Biochemist: The target is the ribosomal processing cysteine protease Prp from a Clostridiaceae bacterium, and the binder is a 94-residue minibinder.
Target sequence: MIEVRVSKWGGVCSLVVEGHAGAAPKGRDIVCAAASALVYALDGTLRAFGAVVEGGLSPGRAVIRCGDNDRVRTAFLVAAVGFAQLQASYPQFVRASFEGLSC
Starting binder sequence: SPSSFELTATLRVPRREGMEEKAEVFVRTLIRTFAERLGLSEEEVERLLGVTIREDEENIYIIFVLRADPEDPKHRRLVALFAILVSQEDALAQ

The two are predicted to dock like this:
């Protein structure tokens, strides 16, 4: 199971992705590959913006935290939709949840 | 029908005078927006979207649980719209 949390708190956007799908053997797990692509796309986009990106990317765990602005929020929305749609396609392998703070 | 899935979201807002009423307006507006954008009735959206409002001393929490059939195209679009709109907290500032 891949567990995903997308959140915004105190002017910081966060993505946390943990675990493994187990949909296929290592190297052939298309659900893990899709999750990794979403993580790398978010990380690369934020860094291309010149944003300060905190956290770390490692096997079975990814953390991306970044200060909130219009471009950063948009990038996190793409990731949020991506993981929600991945869960819709593979609900037995992906669980996503969202947490936001309002003013 | 096939097994459903559920998608959760929690909005946390500071507790202050009038915020409970704003939270209720936000939930009604959200349901109306989903219905309009997807060609569903508000009643249909309410059947798919569970909403619980809780509070503690500091915050109000709006907890959403979306139950959907990913094989239904309208439900699939609802999943995407849900992820977008519950991530946009500025809507509570209305």
């Amino acid at each position: 199971m891949i567990e995903v949390r997308v959140s915004k708190w105190g002017g910081v956007c966060s993505l946390v992705v943990e675990g493994h799908a187990g949909a296929a053997p290592k190297g052939r797990d298309i659900v893990c590959a899709a999750a990794s692509a979403l993580v790398y796309a978010l990380d690369g986009t934020l860094r291309a913006f010149g944003a300060v990106v905190e956290g770390g990317l490692s096997p079975g765990r990814a953390v991306i935290r970044c200060g909130d602005n219009d471009r950063v929020r948009t990038a996190f929305l793409v990731a949020a939709v991506g993981f929600a749609q991945l869960q819709a396609s593979y609900p037995q392998f992906v669980r996503a949840s969202f947490e936001g703070l309002s003013c | 029908s096939p097994s459903s899935f559920e998608l959760t979201a929690t909005l946390r807002v500071p507790r202050r005078e009038g915020m409970e009423e704003k939270a209720e307006v936000f939930v009604r507006t959200l349901i109306r927006t989903f219905a309009e954008r997807l060609g569903l009735s508000e009643e249909e959206v309410e059947r798919l979207l569970g909403v619980t409002i809780r509070e503690d001393e500091e915050n109000i929490y709006i907890i959403f649980v979306l139950r959907a059939d990913p094989e239904d195209p309208k439900h699939r679009r609802l999943v995407a719209l849900f992820a977008i709109l519950v991530s946009q907290e500025d809507a509570l500032a209305q």
Nothing here was measured in a lab: the structures are computed, each mutation's effect is judged by how a structure prediction model rates the interface, and real binding remains unknown. The first round is A9F + T10R, on the binder's first strand. Ala9 packs against the target's Phe98, and Thr10 pairs backbone to backbone with the target's Phe98 and Gly100. What happens?

Structural biologist: Predicted affinity is lower, and the model no longer settles on a placement it trusts, so there are no new contacts to read. One possible reason is size: Phe is far bulkier than Ala, and position 9 already sits against a large target side chain. The two mutations came together, so neither can be blamed alone. The parent sequence stays as it was.

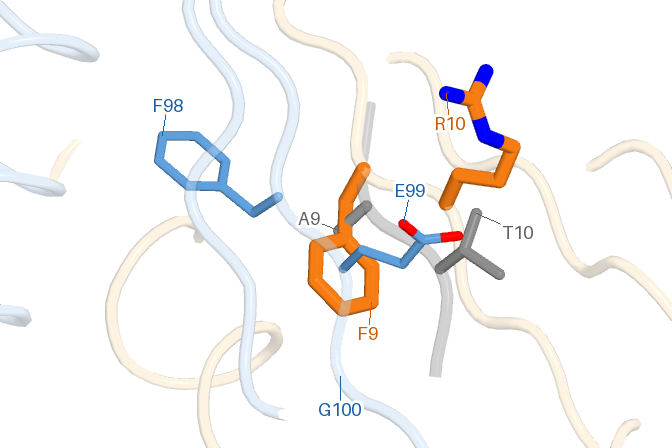
Close-up of A9F + T10R with the target's Phe98, Glu99 and Gly100; old side chains are gray, new ones orange and the target's residues blue. Each close-up shows one of several predicted models, with close polar atoms joined by dashes; the description keeps to bonds found in a majority of the models.

Biochemist: Next is R76N + L92Y. Arg76, on the binder's third helix, hydrogen-bonds to the target's Gln85 through its backbone and to Gln85 and Ser89 through its side chain, and also packs on Ala88 and Ser89. Leu92, on the fourth helix, rests on the target's Ser102.

Structural biologist: The pair underperforms the parent sequence in silico, again without a reliable pose. Asn is shorter than Arg and uncharged, so it may not span the same polar patch, though L92Y could equally be at fault. Neither mutation is kept.

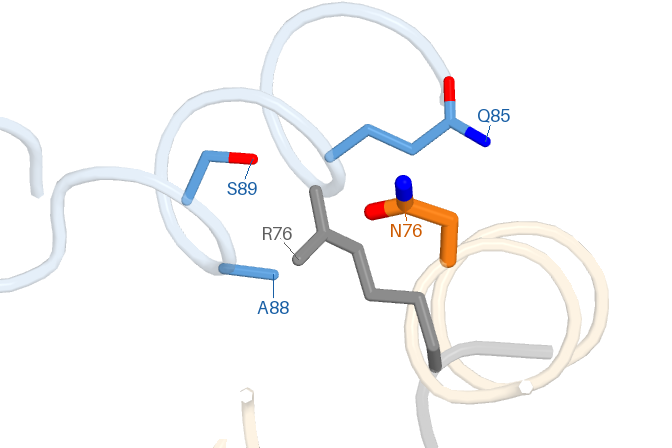
Close-up of R76N with the target's Gln85, Ala88 and Ser89.

Biochemist: Then V79L + F82S + Q88H. On helix 3, Val79 packs on the target's Ala84, while Phe82 has no lasting contact with the target. Gln88, in the loop that follows, only grazes the target's Leu77.

Structural biologist: The modelled interface deteriorates, and the variant's position on the target is uncertain. Since Phe82 hardly meets the target, trading its large nonpolar side chain for a small polar one may hurt the binder's own packing instead. That is a guess, because three mutations moved at once. The parent sequence is unchanged.

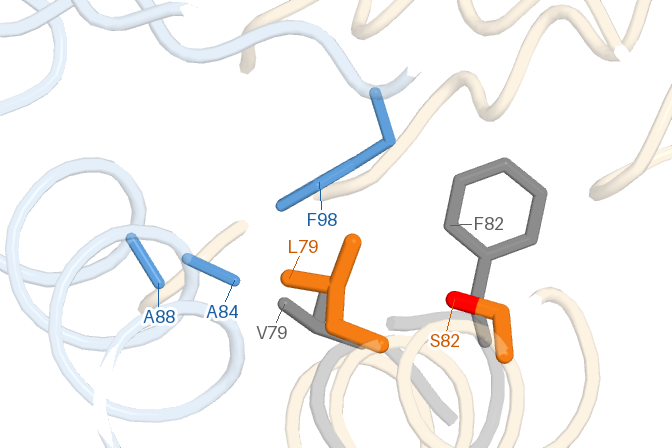
Close-up of V79L + F82S, laid onto the earlier design's pose, with the target's Ala84, Ala88 and Phe98.

Biochemist: Now four together: S4R + T10R + A83L + E89N. Ser4 has no steady partner on the target. Thr10 still has its backbone pairing with Phe98 and Gly100. Ala83, on helix 3, packs on the target's Val81 and Phe98. Glu89, on helix 4, forms a salt bridge with the target's Lys8 and touches Leu101 and Ser102, but it also lies near the target's Asp68, which has the same charge.

Structural biologist: This round brings a predicted gain, and all four mutations enter the parent sequence. Arg10 keeps the backbone pairing and adds packing on the target's Glu99. Leu83 adds Ala80 to its contacts, Arg4 finds no partner, and Asn89 gives up the salt bridge for a light touch on Ser102. The larger nonpolar side chain at 83 probably suits its nonpolar surroundings, but the round can't separate its share from the others'.

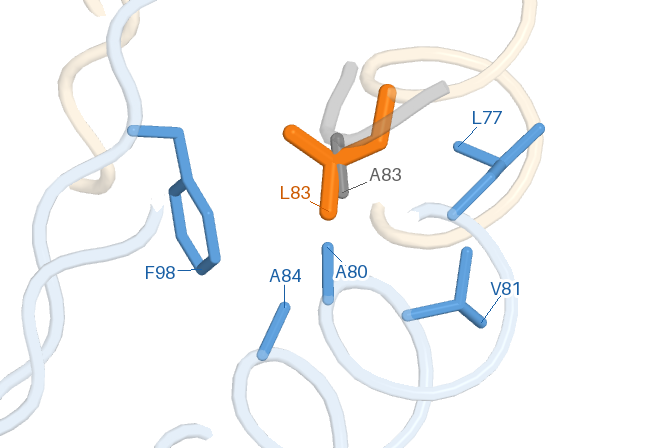
Close-up of A83L with the target's Leu77, Ala80, Val81, Ala84 and Phe98.

Biochemist: From that new parent sequence comes V79K + L83D + A93K. Val79 packs on the target's Ala84 and Gln85, Leu83 on Ala80, Val81 and Phe98, and Ala93 on nothing steady.

Structural biologist: Predicted affinity is much lower, and the pose can't be trusted. Two of the three put a charge where a nonpolar side chain had been packing on the target, which may be costly, but this round alone can't say which matters most. All three are dropped.

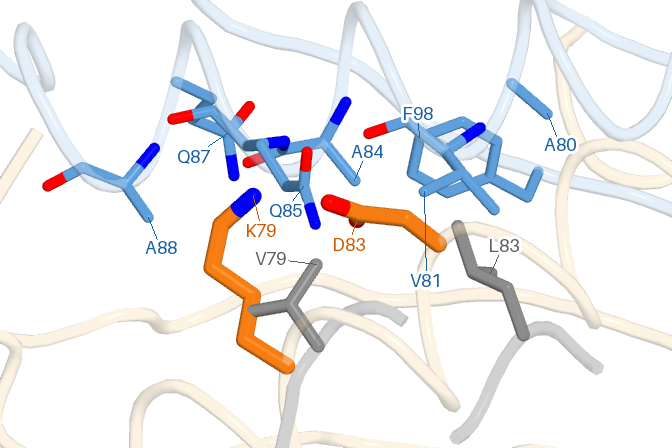
Close-up of V79K + L83D, laid onto the earlier design's pose, with the target's Ala80, Val81, Ala84, Gln85, Gln87, Ala88 and Phe98.

Biochemist: So take L83D by itself, with the same Leu83 contacts at stake: the target's Ala80, Val81 and Phe98.

Structural biologist: On its own it still brings a large predicted loss, and no dependable pose. Here the effect does belong to one mutation. The likely reason is that a negative charge replaces a nonpolar side chain among nonpolar neighbors. Leu83 stays.

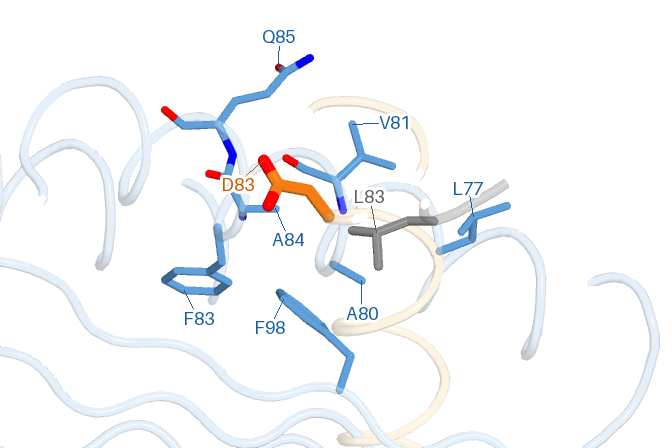
Close-up of L83D, laid onto the earlier design's pose, with the target's Leu77, Ala80, Val81, Phe83, Ala84, Gln85 and Phe98.

Biochemist: One position along the same helix, I84V. Ile84 makes only a glancing contact with the target's Leu77. What does losing one carbon do?

Structural biologist: The variant outperforms the parent sequence in silico, so Val84 is carried forward. Its contact with Leu77 is as faint as before, and the contacts don't explain the improvement.

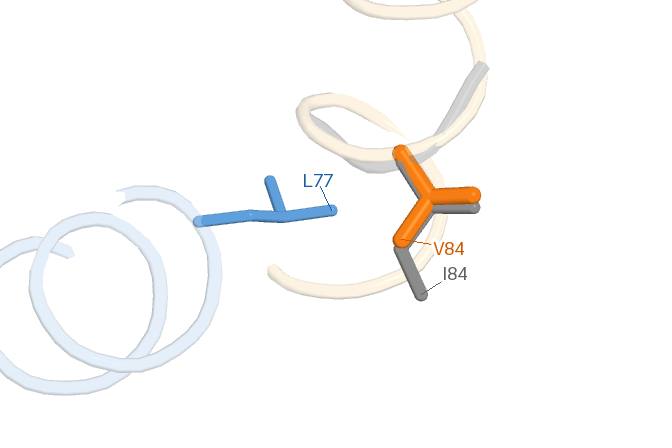
Close-up of I84V with the target's Leu77.

Biochemist: Next, T52E + R76H. Thr52, on the binder's second strand, has no steady target contact. Arg76 bonds to the target's Gln85 through its backbone, packs on that residue, and hydrogen-bonds to Ser89.

Structural biologist: There is a predicted loss, even though His76 reproduces all of those contacts and Glu52 remains without a partner. The contact picture gives no reason, so the cause stays open. The parent sequence keeps Thr52 and Arg76.

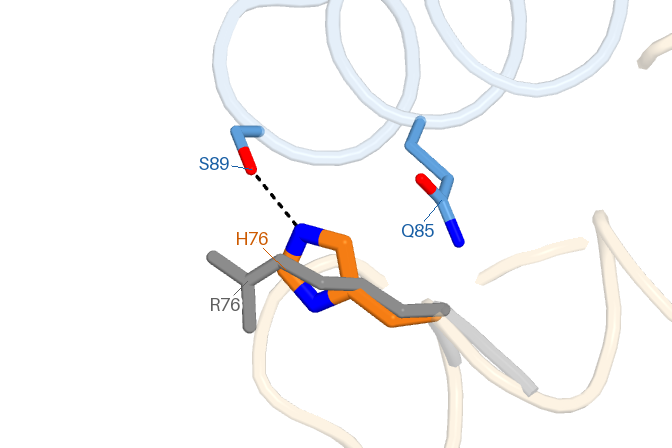
Close-up of R76H with the target's Gln85 and Ser89.

Biochemist: R76H returns with a different companion, N59F. Asn59 is on the third strand, away from any steady target contact, and Arg76 has the contacts just described.

Structural biologist: Predicted affinity is again lower. His76 once more matches Arg76 contact for contact, and Phe59 reaches nothing steady on the target. Suspicion of His76 grows, but only by association. Both mutations are left out.

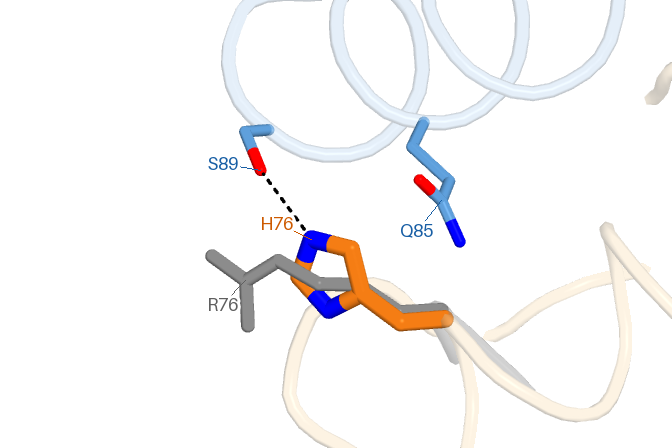
Close-up of R76H with the target's Gln85 and Ser89.

Biochemist: And a third setting: T8I + R76H + A80T. Thr8 pairs with the target's Phe98 through its backbone, Arg76 is as before, and Ala80 lightly touches the target's Val81 and Gln85.

Structural biologist: The modelled interface deteriorates, although some contacts look richer. Thr80 packs on Val81 and hydrogen-bonds to Gln85, and Ile8 keeps its backbone pairing. His76, however, loses its bond to Ser89. That loss may count against the trio, but it isn't proof. The parent sequence stands.

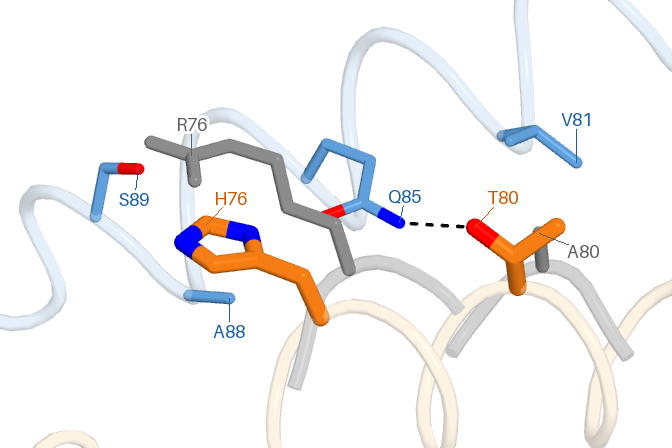
Close-up of R76H + A80T with the target's Val81, Gln85, Ala88 and Ser89.

Biochemist: Now A9P + N89S. Ala9 makes slight contact with the target's Phe98, and Asn89 with Leu101 and Ser102.

Structural biologist: This one falls far below the parent sequence in silico, with no placement to rely on. Proline generally fits poorly inside a strand, so A9P is a plausible culprit, but N89S came with it. Ala9 and Asn89 remain.

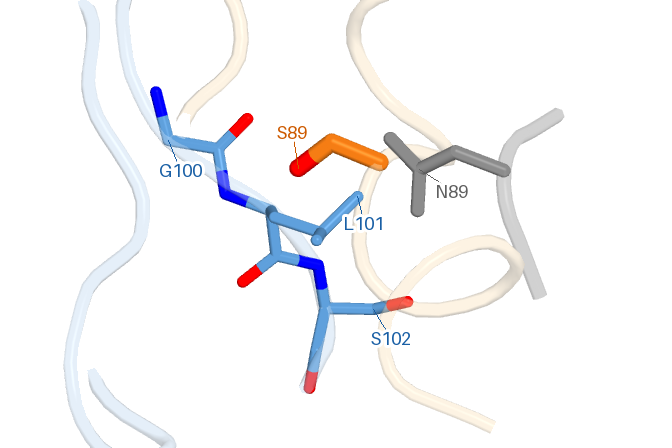
Close-up of N89S, laid onto the earlier design's pose, with the target's Gly100, Leu101 and Ser102.

Biochemist: R10Q comes alone. Arg10 pairs through its backbone with the target's Phe98 and Gly100, while its side chain packs on Glu99 and forms a salt bridge with it.

Structural biologist: Predicted affinity drops. Gln10 holds the backbone pairing but loses both the packing and the salt bridge with Glu99. Gln is polar but uncharged, so the missing attraction between opposite charges is the likely reason. Arg10 is retained.

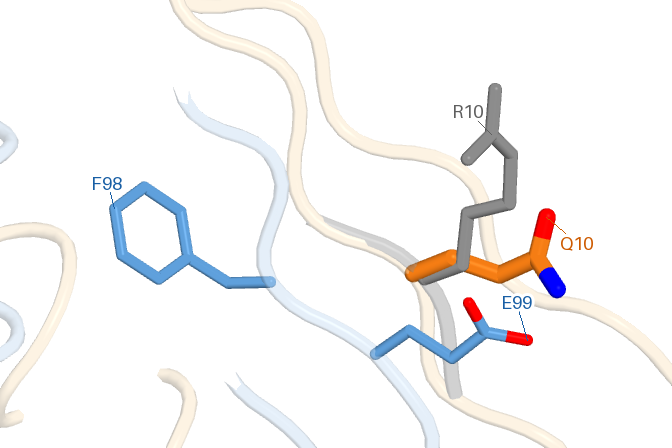
Close-up of R10Q with the target's Phe98 and Glu99.

Biochemist: Two familiar mutations return with a new one: N59F + L78M + A80T. Asn59 and Leu78 have no steady target contact, and Ala80 brushes the target's Val81 and Gln85.

Structural biologist: The modelled interface improves, and all three join the parent sequence. Thr80 again packs on Val81 and hydrogen-bonds to Gln85, and Arg76 gains another hydrogen bond to Gln85. Phe59 and Met78 still meet nothing steady. Thr80's mix of polar and nonpolar surface may suit that spot, though the gain belongs to the trio.

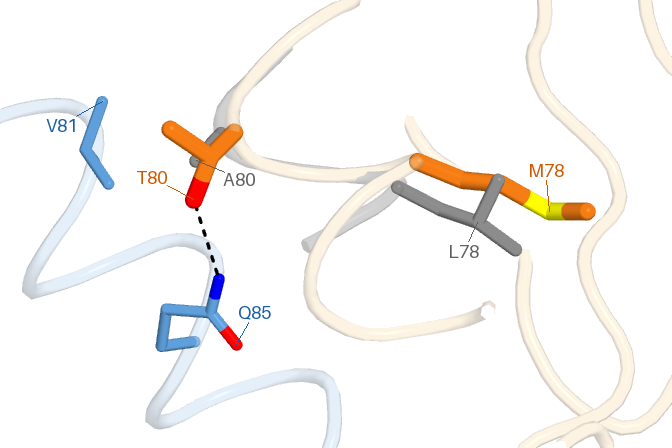
Close-up of L78M + A80T with the target's Val81 and Gln85.

Biochemist: Next, F5I + L83I. Phe5, on strand 1, packs on the target's Gln87 and Ala88. Leu83 packs on Ala80, Val81 and Phe98.

Structural biologist: The pair earns a predicted gain and is carried forward. Ile83 keeps Leu83's contacts and adds the target's Ala84. Ile5 holds Ala88 but lets go of Gln87, which the binder's Leu7 now covers. Arg12 also gains a backbone pairing with Gly100, and Val13 packs on Leu101. Both new side chains remain nonpolar, which probably helps them fit, but their shares can't be split.

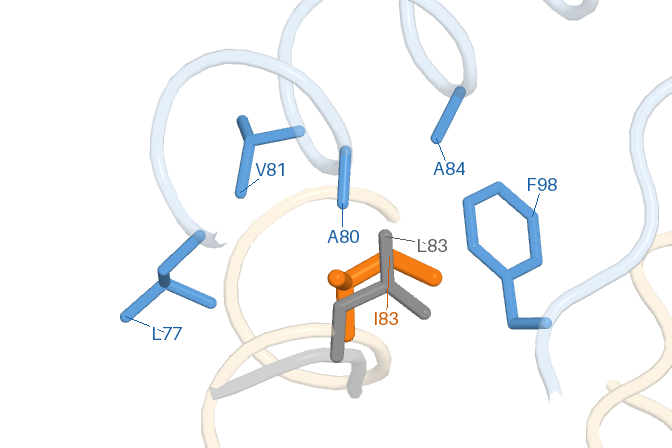
Close-up of L83I with the target's Leu77, Ala80, Val81, Ala84 and Phe98.

Biochemist: Then L11Y + T80S + I83V. Leu11 packs on the target's Gly100. Thr80 packs on Val81 and bonds to Gln85. Ile83 covers Ala80, Val81, Ala84 and Phe98.

Structural biologist: Predicted affinity is far lower, despite Tyr11 reaching Leu101 and Ser102 as well as Gly100. Ser80 keeps its hydrogen bond but loses Val81, and Val83 loses Ala84. Smaller side chains at 80 and 83 may leave that nonpolar patch less well covered, though L11Y can't be cleared. None of the three is kept.

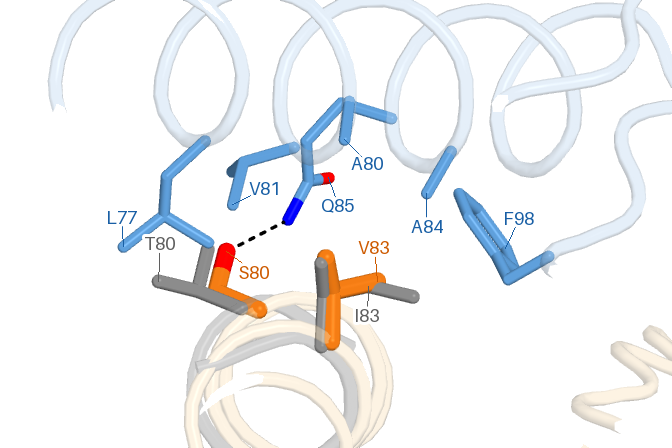
Close-up of T80S + I83V with the target's Leu77, Ala80, Val81, Ala84, Gln85 and Phe98.

Biochemist: P14G is a single mutation near the end of strand 1, where Pro14 packs on the target's Cys103.

Structural biologist: It underperforms in silico. Gly14 has no steady target contact, and nearby the binder's Arg12 loses its pairing with Gly100, while Val13 and Leu92 let go of Leu101. Gly has no side chain to cover Cys103, which probably contributes. Pro14 stays.

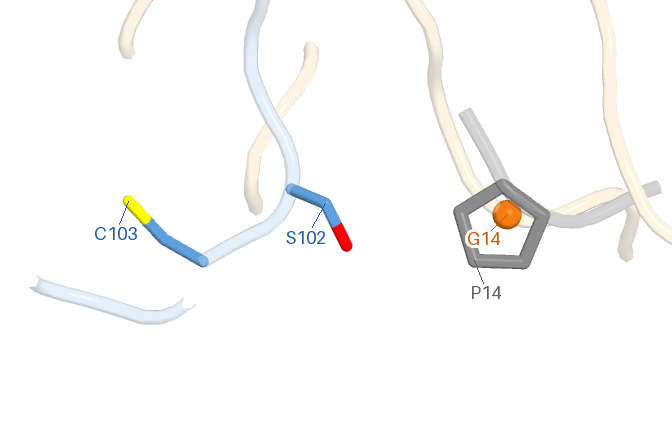
Close-up of P14G with the target's Ser102 and Cys103.

Biochemist: And R12Y, also alone. Arg12 packs on the target's Trp9, pairs through its backbone with Gly100 and Ser102, and makes a further hydrogen bond to Ser102.

Structural biologist: The result is a predicted loss. Tyr12 packs on Glu99 and Leu101 and keeps the backbone pairing with Ser102, but the other Arg12 contacts go. The binder's Phe59 moves onto Trp9, while Val13 and Leu92 lose Leu101. An uncharged aromatic ring seems a poor substitute for Arg's long, charged side chain here. The parent sequence keeps Arg12.

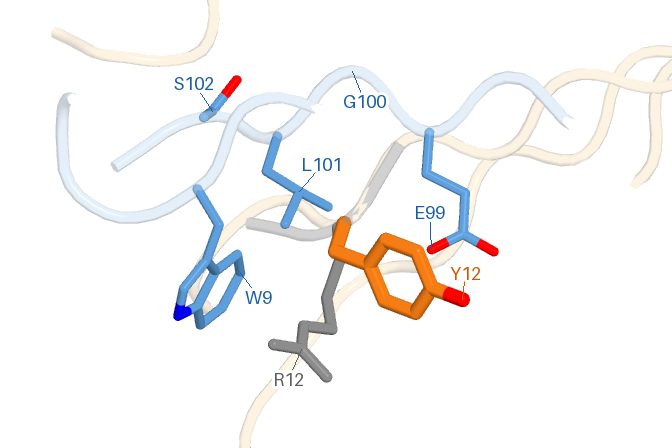
Close-up of R12Y with the target's Trp9, Glu99, Gly100, Leu101 and Ser102.

Biochemist: Which design finishes as the overall best?

Structural biologist: The one that took in F5I + L83I. Its modelled interface is confident and rated far better than the starting design's. It carries S4R, F5I, T10R, N59F, L78M, A80T, A83I, I84V and E89N.
Best binder sequence: SPSRIELTARLRVPRREGMEEKAEVFVRTLIRTFAERLGLSEEEVERLLGVTIREDEEFIYIIFVLRADPEDPKHRRMVTLFIVLVSQNDALAQ

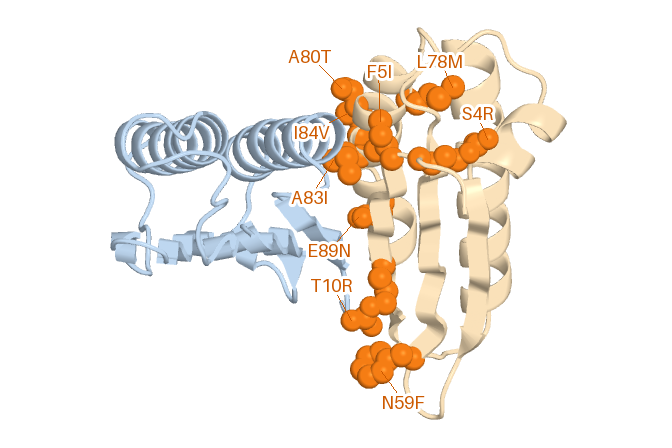
The whole final complex, with the target in pale blue, the binder in pale orange and the side chains that differ from the start as orange spheres.

Biochemist: What, then, does this target want from a binder?

Structural biologist: The predictions favor two main contact surfaces. The first is a binder strand running along the target's Phe98 to Cys103. There, Arg10 faces Glu99, and losing its charge costs predicted affinity. Arg12 does better than Tyr, and Pro14 better than Gly; each of these comparisons rests on a single mutation. Small Ala9 looks safest, since Phe and Pro both appear in losing rounds, though never alone.

The second is helix 3, lying against the target's helix from Leu77 to Ser89. Position 83 calls for a nonpolar side chain. Asp alone is strongly disfavored, Leu and Ile each arrive in winning groups, and Val appears only in a losing one. Val beats Ile at 84, for reasons the contacts don't show. Arg76 is best left alone: Asn and His lose every time, though always in company. Thr80 is promising but less certain, having been in one losing group and one winning one.

So the predictions favor nonpolar side chains against the target's Ala80, Val81, Ala84 and Phe98, and a positive charge beside Glu99. They advise against burying a charge in that nonpolar patch. They also warn against counting contacts alone, because several variants kept or gained contacts and still fared worse.